The target is an AAA family ATPase from Bacillota, or possibly one domain of it. The binding site is a mostly helical surface where aromatic and aliphatic side chains lie among lysines and acidic residues.

Target sequence: MKGLIVFGEKGSGKDTVAKLINEYSEKSVSFFNIGDLVRDMSCIFLATDKWENKKREFYVDTAIKLKEIDKDFLSYYVLGKILDKFKKKSMKDIDNEQLIIVTGGRTYEDFEFWKKSGFKTLGVKCDEKVRIERLKSRDGYEQNSQDDLEKNTRKIIDLCDFTVDNSGSFKDLTKEVTDFVVENGL

The starting design, a 66-residue minibinder: MDDKDLEEEFKEFLFDDDIDPDSIKEAADELFDEIKKQAKKYGFSKISRDLLKLAIGLWGKYYEKK

Predicted starting complex, target first:
């Protein structure tokens, strides 16, 4: 398995799943995020308390602007980072020793790009009521214009090569993830 | 107007503490539009990285000041 791209709705625990894969995998895991370009280029401008409430809006609007230039802009940047990190290793050594995990994918274009790049796709499922309740327990969450993006993510999850379910307890999730890791030789 | 002319015109906006946020937004939008034209005309691999960095910087400054 060359790599894994993880999809999940906001509040589904997709980052927790990625961390659990790292914890239980026998391979060396490297993390990348589709939003890395925006973060890498703009972190200087995010240093103030006034910025904290505008941070998400800035990231979303910037990603939209970049995707108007090229639909795969953000993914090309991340692929370039991966190729640079592993430029001195053979493909056999990478396949045996490394697991590359990409997170932050949101769109069908992200799904197709990484699938064509030889990555497997992992969808993190979560009951809608459970997901919303988890988001409400976090300060600052408002159910708003992001619902359309989350609907697209649900459709993408149905297309993924693999799924894990995070509707239950952390113990239930840990079993889902450890079974996934063992079944796929990760 | 070439990339150097655009860069010189809008570079000062990044460091001007008194600049109006709407002027910053208009400058950033103009840079993004130019980069989009470059991608259409010359292909994605040929876009100006310096203008892109400036555009994102100005866009960030706009969000900080608005």
């Amino acid at each position: 398995m060359k790599g894994l791209i993880v999809f999940g709705e906001k509040g589904s625990g997709k980052d927790t799943v990625a961390k659990l894969i790292n914890e239980y995998s026998e391979k060396s895991v490297s993390f990348f995020n589709i939003g890395d370009l925006v973060r890498d280029m703009s972190c200087i401008f995010l240093a103030t308390d006034k910025w904290e409430n505008k941070k998400r809006e800035f990231y979303v609007d910037t990603a939209i602007k970049l995707k108007e230039i090229d639909k795969d802009f953000l993914s090309y940047y991340v692929l370039g980072k991966i190729l640079d990190k592993f430029k001195k290793k053979s493909m056999k050594d990478i396949d045996n020793e490394q697991l590359i995990i990409v997170t932050g994918g949101r769109t069908y274009e992200d799904f197709e790009f990484w699938k064509k790049s030889g990555f497997k796709t992992l969808g993190v499922k979560c009951d809608e009521k459970v997901r919303i309740e988890r988001l409400k327990s976090r300060d600052g969450y408002e159910q708003n214009s992001q619902d359309d993006l989350e609907k697209n993510t649900r459709k993408i999850i149905d297309l993924c090569d693999f799924t894990v379910d995070n509707s239950g307890s952390f113990k239930d999730l840990t079993k889902e993830v450890t079974d996934f890791v063992v079944e796929n030789g990760l | 107007m070439d990339d150097k002319d655009l860069e010189e015109e809008f570079k000062e906006f990044l460091f001007d503490d008194d600049i109006d946020p709407d002027s910053i937004k208009e400058a950033a939008d103009e840079l993004f539009d130019e980069i989009k034209k470059q991608a259409k005309k010359y292909g994605f691999s040929k876009i100006s990285r310096d203008l892109l960095k400036l555009a994102i910087g100005l866009w960030g400054k706009y969000y900080e000041k608005k």

At the outset, the binder's helix 3 lies along the target's Met41, Phe58 and Thr62, while helix 2 meets Lys65, Glu68 and Ile69. The loop between these helices covers the target's Phe73 and Tyr76, and helix 1 reaches Phe45.

All structures and binding outcomes here are computed predictions, and none was measured in an experiment. Each round makes substitutions in the template, the best design so far, and is judged against it.

## Round 1: Two aromatics in helix 3

What does Leu52Tyr + Lys53Phe do? The pair is predicted to be tolerated, with no gain, so the template stays. Tyr52 keeps the leucine's contact with the target's Phe73 and adds Ile69, while Phe53 keeps the lysine's contact with Met41 and adds Phe45. Binder Ile47 loses Phe73, which may offset the new packing.

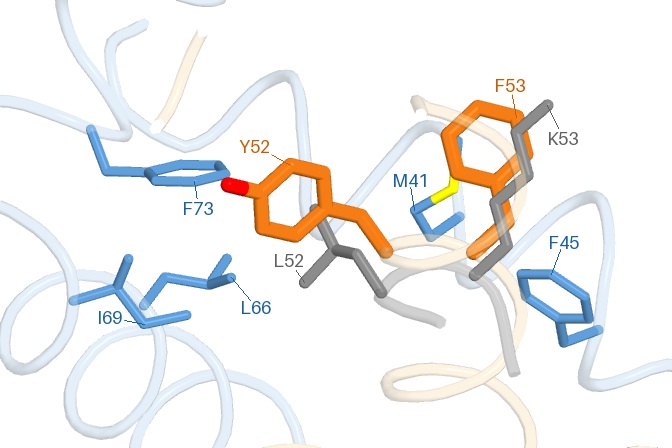
Leu52Tyr + Lys53Phe, with old side chains in gray, new ones in orange, and target residues including Met41, Phe45, Ile69 and Phe73 in blue. These views use one predicted model apiece and draw its polar contacts as dashes; only those that persist from model to model count as bonds in the text.

## Round 2: A charge in helix 1

Does Glu9Leu matter? It is predicted to be neutral and is not kept. Neither side chain holds a steady contact with the target, which probably explains the indifference.

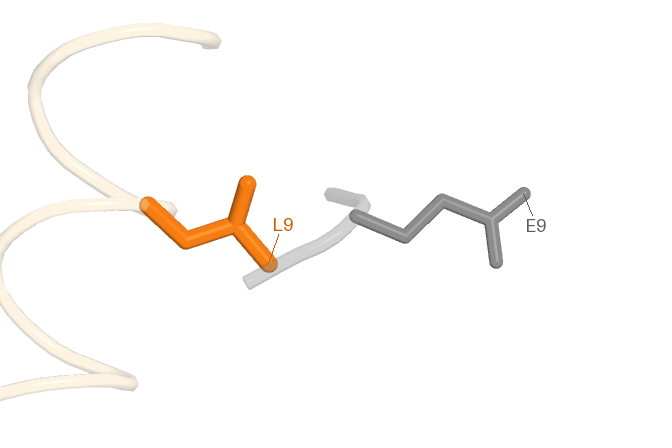
Glu9Leu, with the old binder laid onto the new pose and no target residue close enough to draw.

## Round 3: The end of helix 3

How does Tyr63Ile fare? It is predicted to be advantageous and enters the template. The tyrosine rests against the target's Glu57, Phe58 and Asp61, hydrogen bonding to the last. Isoleucine touches Trp51, Glu57 and Asp61, and a backbone hydrogen bond forms with the target's Lys54. The smaller side chain may let this helix end settle more comfortably.

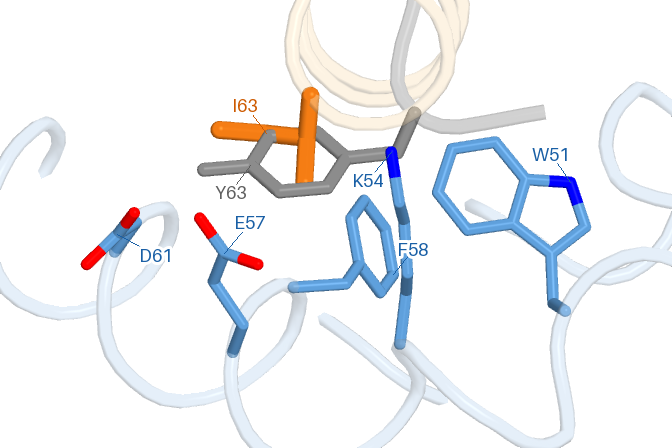
Tyr63Ile beside the target's Trp51, Lys54, Glu57, Phe58 and Asp61.

## Round 4: A ring in helix 1

What comes of Leu14Phe? The prediction is that it is tolerated without benefit, and leucine stays. Leu14 only grazes the target's Phe45, whereas phenylalanine sits against it, but this closer contact appears to count for little.

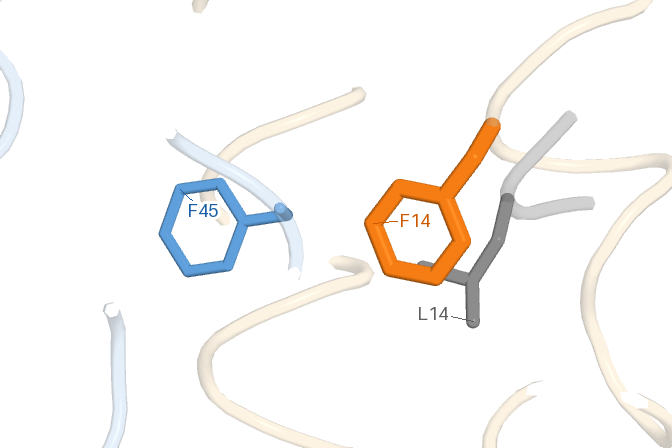
Leu14Phe next to the target's Phe45.

## Round 5: A larger ring in helix 2

What happens with Phe32Trp? It is predicted to be severely damaging and is dropped. Phe32 lies against the target's Lys65 and Leu66, while the tryptophan variant cannot be placed on the target with confidence. The double ring may be too large for this space.

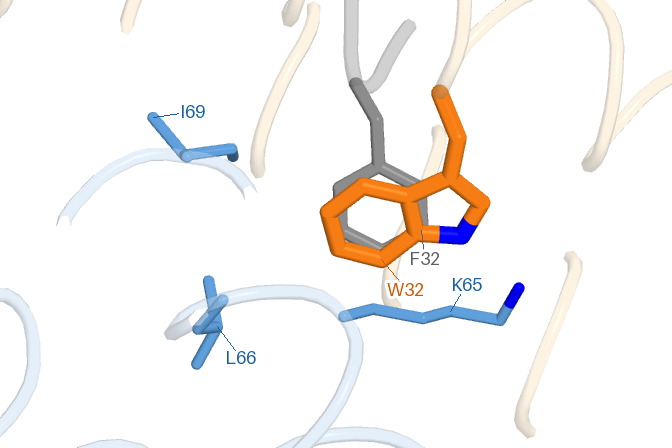
Phe32Trp with the target's Lys65, Leu66 and Ile69.

## Round 6: An alanine in helix 2

And Ala39Tyr? This substitution is predicted to be advantageous and is carried forward. Alanine makes no steady contact, but tyrosine reaches the target's Ile69, Asp70 and Phe73 and hydrogen bonds to Asp70. A ring tipped with a hydroxyl seems well suited to a hydrophobic patch bordered by a carboxylate. Nearby, binder Phe44 trades the target's Asp70 for Tyr77.

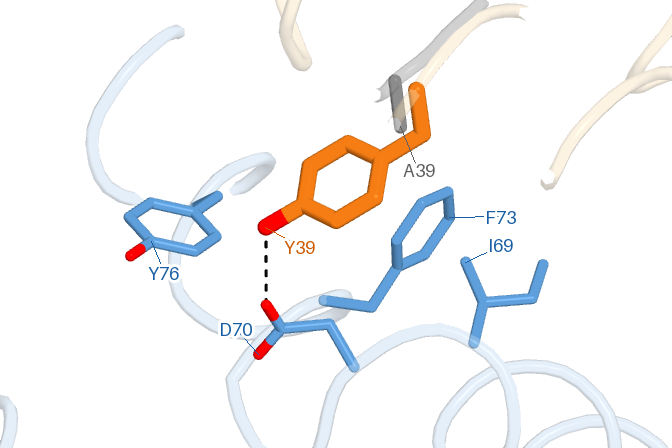
Ala39Tyr among the target's Ile69, Asp70, Phe73 and Tyr76.

## Round 7: Two charges in helix 3

How does the design respond to Lys61Tyr + Glu64Phe? The predicted effect is damaging, so neither is kept. Lys61 brushes the target's Leu46 and Trp51, and Tyr61 finds no steady partner. Phe64 retains the glutamate's packing against the target's Lys50 and Trp51 and the backbone hydrogen bond to Lys54, but loses the salt bridge to Lys50. That loss could contribute, though either substitution may be responsible.

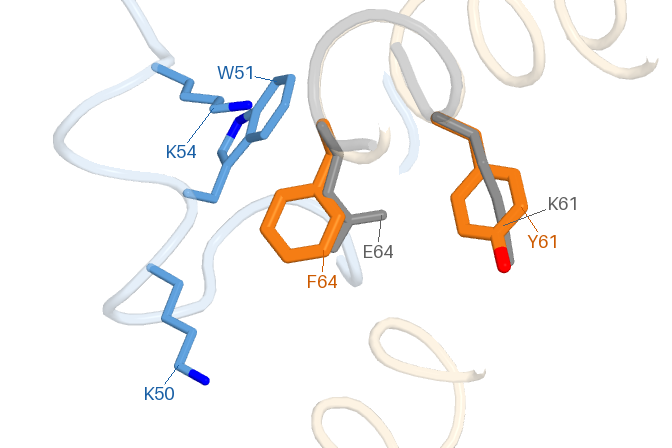
Lys61Tyr + Glu64Phe near the target's Lys50, Trp51 and Lys54.

## Round 8: Early in helix 2

What does Pro21Ala + Asp29Gln bring? Together they are predicted to be advantageous, and both join the template. Position 21 has no steady target contact before or after. At position 29, a salt bridge to the target's Lys65 becomes a hydrogen bond. Alanine and glutamine generally suit helices better than proline and aspartate, so a steadier helix is one possible reason, but neither can be credited alone.

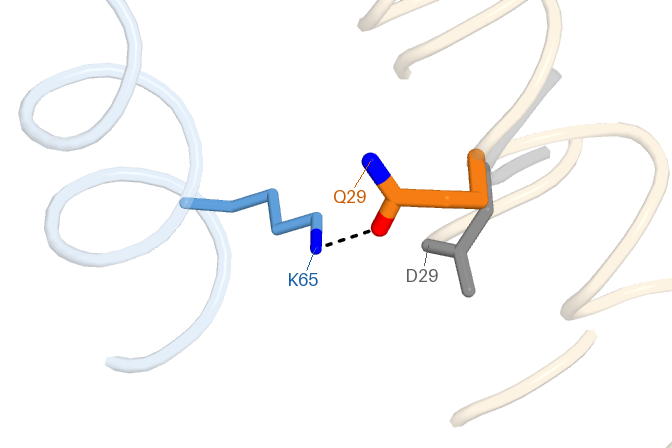
Asp29Gln facing the target's Lys65.

## Round 9: A branched side chain at 39

Where does Tyr39Ile lead? It is predicted to be damaging, and tyrosine stays. Isoleucine still touches the target's Phe73, but gives up the tyrosine's contacts with Ile69 and Asp70, including the hydrogen bond. This suggests that the position benefits from tyrosine's reach, its hydroxyl or both.

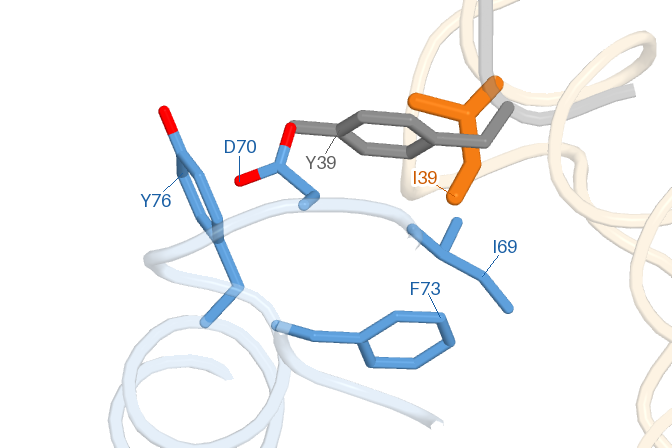
Tyr39Ile with the target's Ile69, Asp70, Phe73 and Tyr76.

## Round 10: Reversing a charge

Does Lys53Glu in helix 3 change anything? The reversal is predicted to be tolerated, leaving the template as it is. Both side chains lean on the target's Met41, and glutamate also meets Phe45. These partners are nonpolar, so the sign of the charge probably matters little.

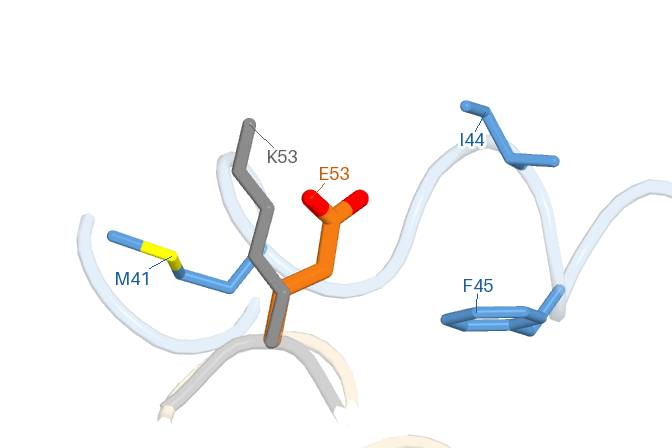
Lys53Glu beside the target's Met41, Ile44 and Phe45.

## Round 11: The middle of helix 3

What about Ile56Phe? The prediction is strongly damaging, and isoleucine remains. Ile56 nestles among the target's Met41, Phe58 and Thr62, whereas phenylalanine yields no reliable binding arrangement. A rigid ring may overfill this spot and hold the helix away.

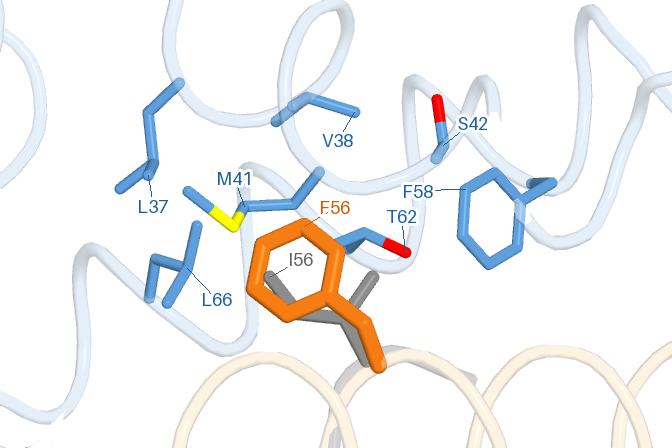
Ile56Phe amid target residues including Met41, Phe58, Thr62 and Leu66.

## Round 12: A shorter acid

How does Glu64Asp compare? It is predicted to be neutral and is not adopted. At the end of helix 3, glutamate touches the target's Lys50 and forms a salt bridge with it. Aspartate bridges to both Lys50 and Lys54, touches Trp51 and has a backbone hydrogen bond to Lys54. Either acid seems to suit these lysines, and the extra contacts bring no clear gain.

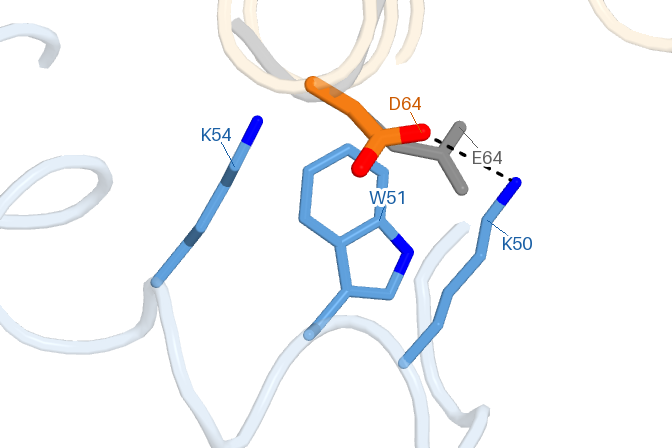
Glu64Asp near the target's Lys50, Trp51 and Lys54.

## Round 13: Replacing two aromatics

What follows from Phe44Ile + Trp59His? The pair is predicted to be highly damaging and is discarded. In the template, the loop residue Phe44 meets the target's Phe73, Tyr76 and Tyr77, while Trp59 in helix 3 covers Thr62 and Lys65. The variant has no trustworthy modelled complex. Smaller side chains may leave these surfaces poorly covered, but the two effects cannot be separated.

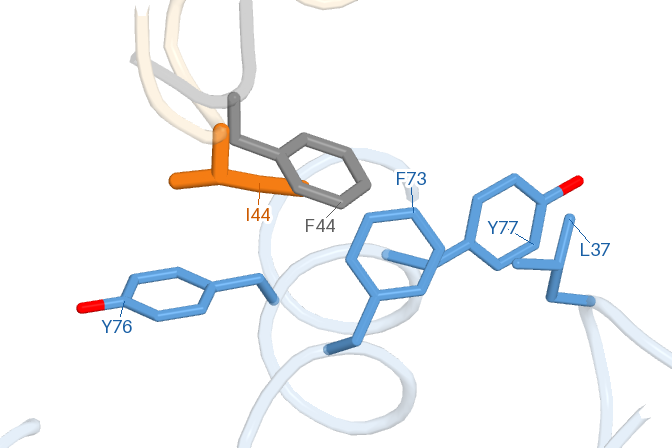
Phe44Ile with the target's Leu37, Phe73, Tyr76 and Tyr77.

## Round 14: One carbon fewer

Does Ile35Val in helix 2 make a difference? It is predicted to be tolerated but no better, so Ile35 stays. Both side chains only skim the target's Ile69 and Phe73, presumably leaving little to lose at the interface.

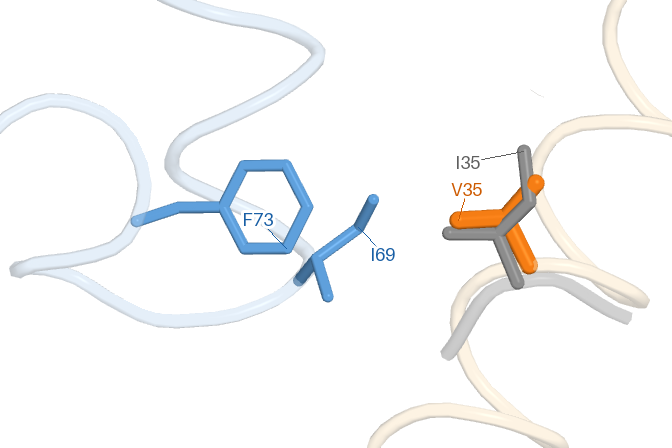
Ile35Val by the target's Ile69 and Phe73.

## Round 15: Two loop positions

What is the effect of Asp2Thr + Phe44Met? The combination is predicted to be advantageous and becomes the template. Neither residue at position 2 steadily touches the target, and Met44 keeps the phenylalanine's partners, the target's Phe73, Tyr76 and Tyr77. Flexible methionine may fit these rings better, but the contacts do not explain the gain or show which substitution supplies it.

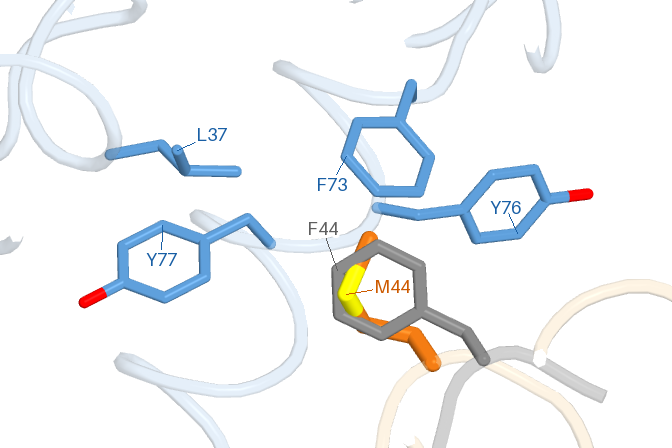
Phe44Met among the target's Leu37, Phe73, Tyr76 and Tyr77.

## Round 16: The loop and helix 3

How does Met44Tyr + Lys53Asp turn out? It is predicted to be damaging, and the template holds. Position 44 still meets the same target aromatics and position 53 still meets Met41, while binder Leu52 shifts from Met41 to Phe73. The contacts offer no clear cause. A stiffer side chain in the loop or aspartate's low helix propensity could play a part.

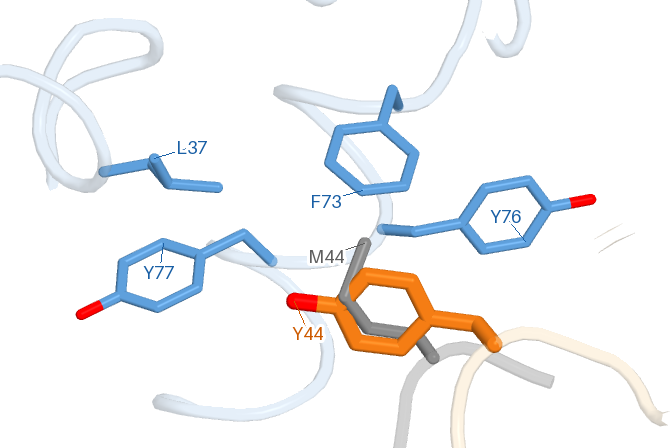
Met44Tyr beside the target's Leu37, Phe73, Tyr76 and Tyr77.

## Round 17: More bulk in helix 3

What does Gly60Val + Glu64Trp do? This pair is predicted to be damaging and is set aside. Gly60 scarcely reaches the target's Leu46 and Phe58, whereas valine presses on Trp51 and Phe58. Trp64 touches the target's Trp51, Lys54 and Phe58, but the backbone hydrogen bond to Lys54 disappears. Binder Ile56 also loses Phe58, and binder Lys66 loses its salt bridge to Glu57. The added bulk may displace more useful contacts than it creates.

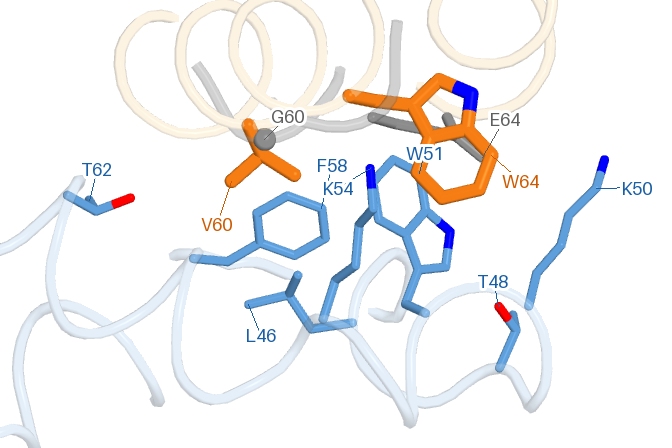
Gly60Val + Glu64Trp with target residues including Leu46, Trp51, Lys54 and Phe58.

## Round 18: Positions 35 and 64

And Ile35Ala + Glu64Leu? The predicted result is very damaging, so neither is retained. Ala35 loses the isoleucine's faint contacts with the target's Ile69 and Phe73. Leu64 exchanges the backbone hydrogen bond to the target's Lys54 for packing against Phe45 and Trp51. Elsewhere, binder Phe32 loses Leu66 and binder Met44 loses Tyr76 and Tyr77, suggesting a wider shift that either substitution could cause.

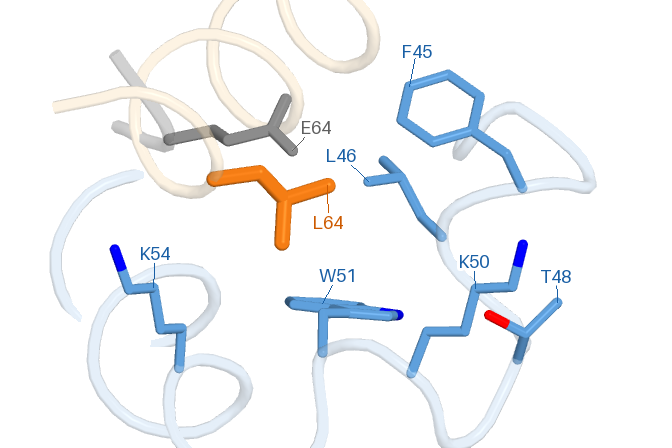
Glu64Leu near target residues including Phe45, Lys50, Trp51 and Lys54.

## The resulting design

The best design comes from round 15 and carries Asp2Thr + Pro21Ala + Asp29Gln + Ala39Tyr + Phe44Met + Tyr63Ile. It is predicted to be far better than the start, and its interface is modelled with confidence.

Final sequence: MTDKDLEEEFKEFLFDDDIDADSIKEAAQELFDEIKKQYKKYGMSKISRDLLKLAIGLWGKYIEKK

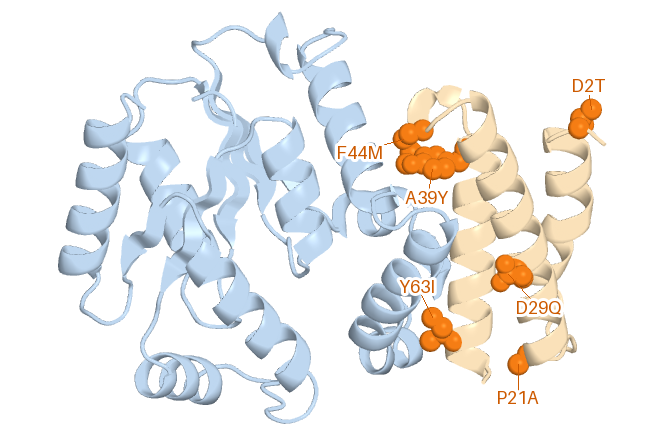
The final complex, with the target in pale blue, the binder in pale orange and side chains that differ from the start as orange spheres.

## What this target wants

The predictions favor a hydrophobic center with carefully sized side chains: binder Phe32 against the target's Lys65 and Leu66, Ile56 against Met41, Phe58 and Thr62, and Trp59 over Thr62 and Lys65. Around the target's Phe73, they favor tyrosine at binder position 39, where it also hydrogen bonds to Asp70. At position 63, isoleucine is preferred to tyrosine. Flexible Met44 and polar Gln29 belong to the best design too, although each arrives with a second substitution.

Near the target's Lys50 and Lys54, the predictions support either acid at binder position 64. Every variant with a hydrophobic residue there fares worse, though always alongside another change. They argue most directly against larger rings at positions 32 and 56, and also against shrinking positions 44 and 59 together. Aromatics at positions 14, 52 and 53 add contacts without predicted benefit, so fit appears to matter more than bulk.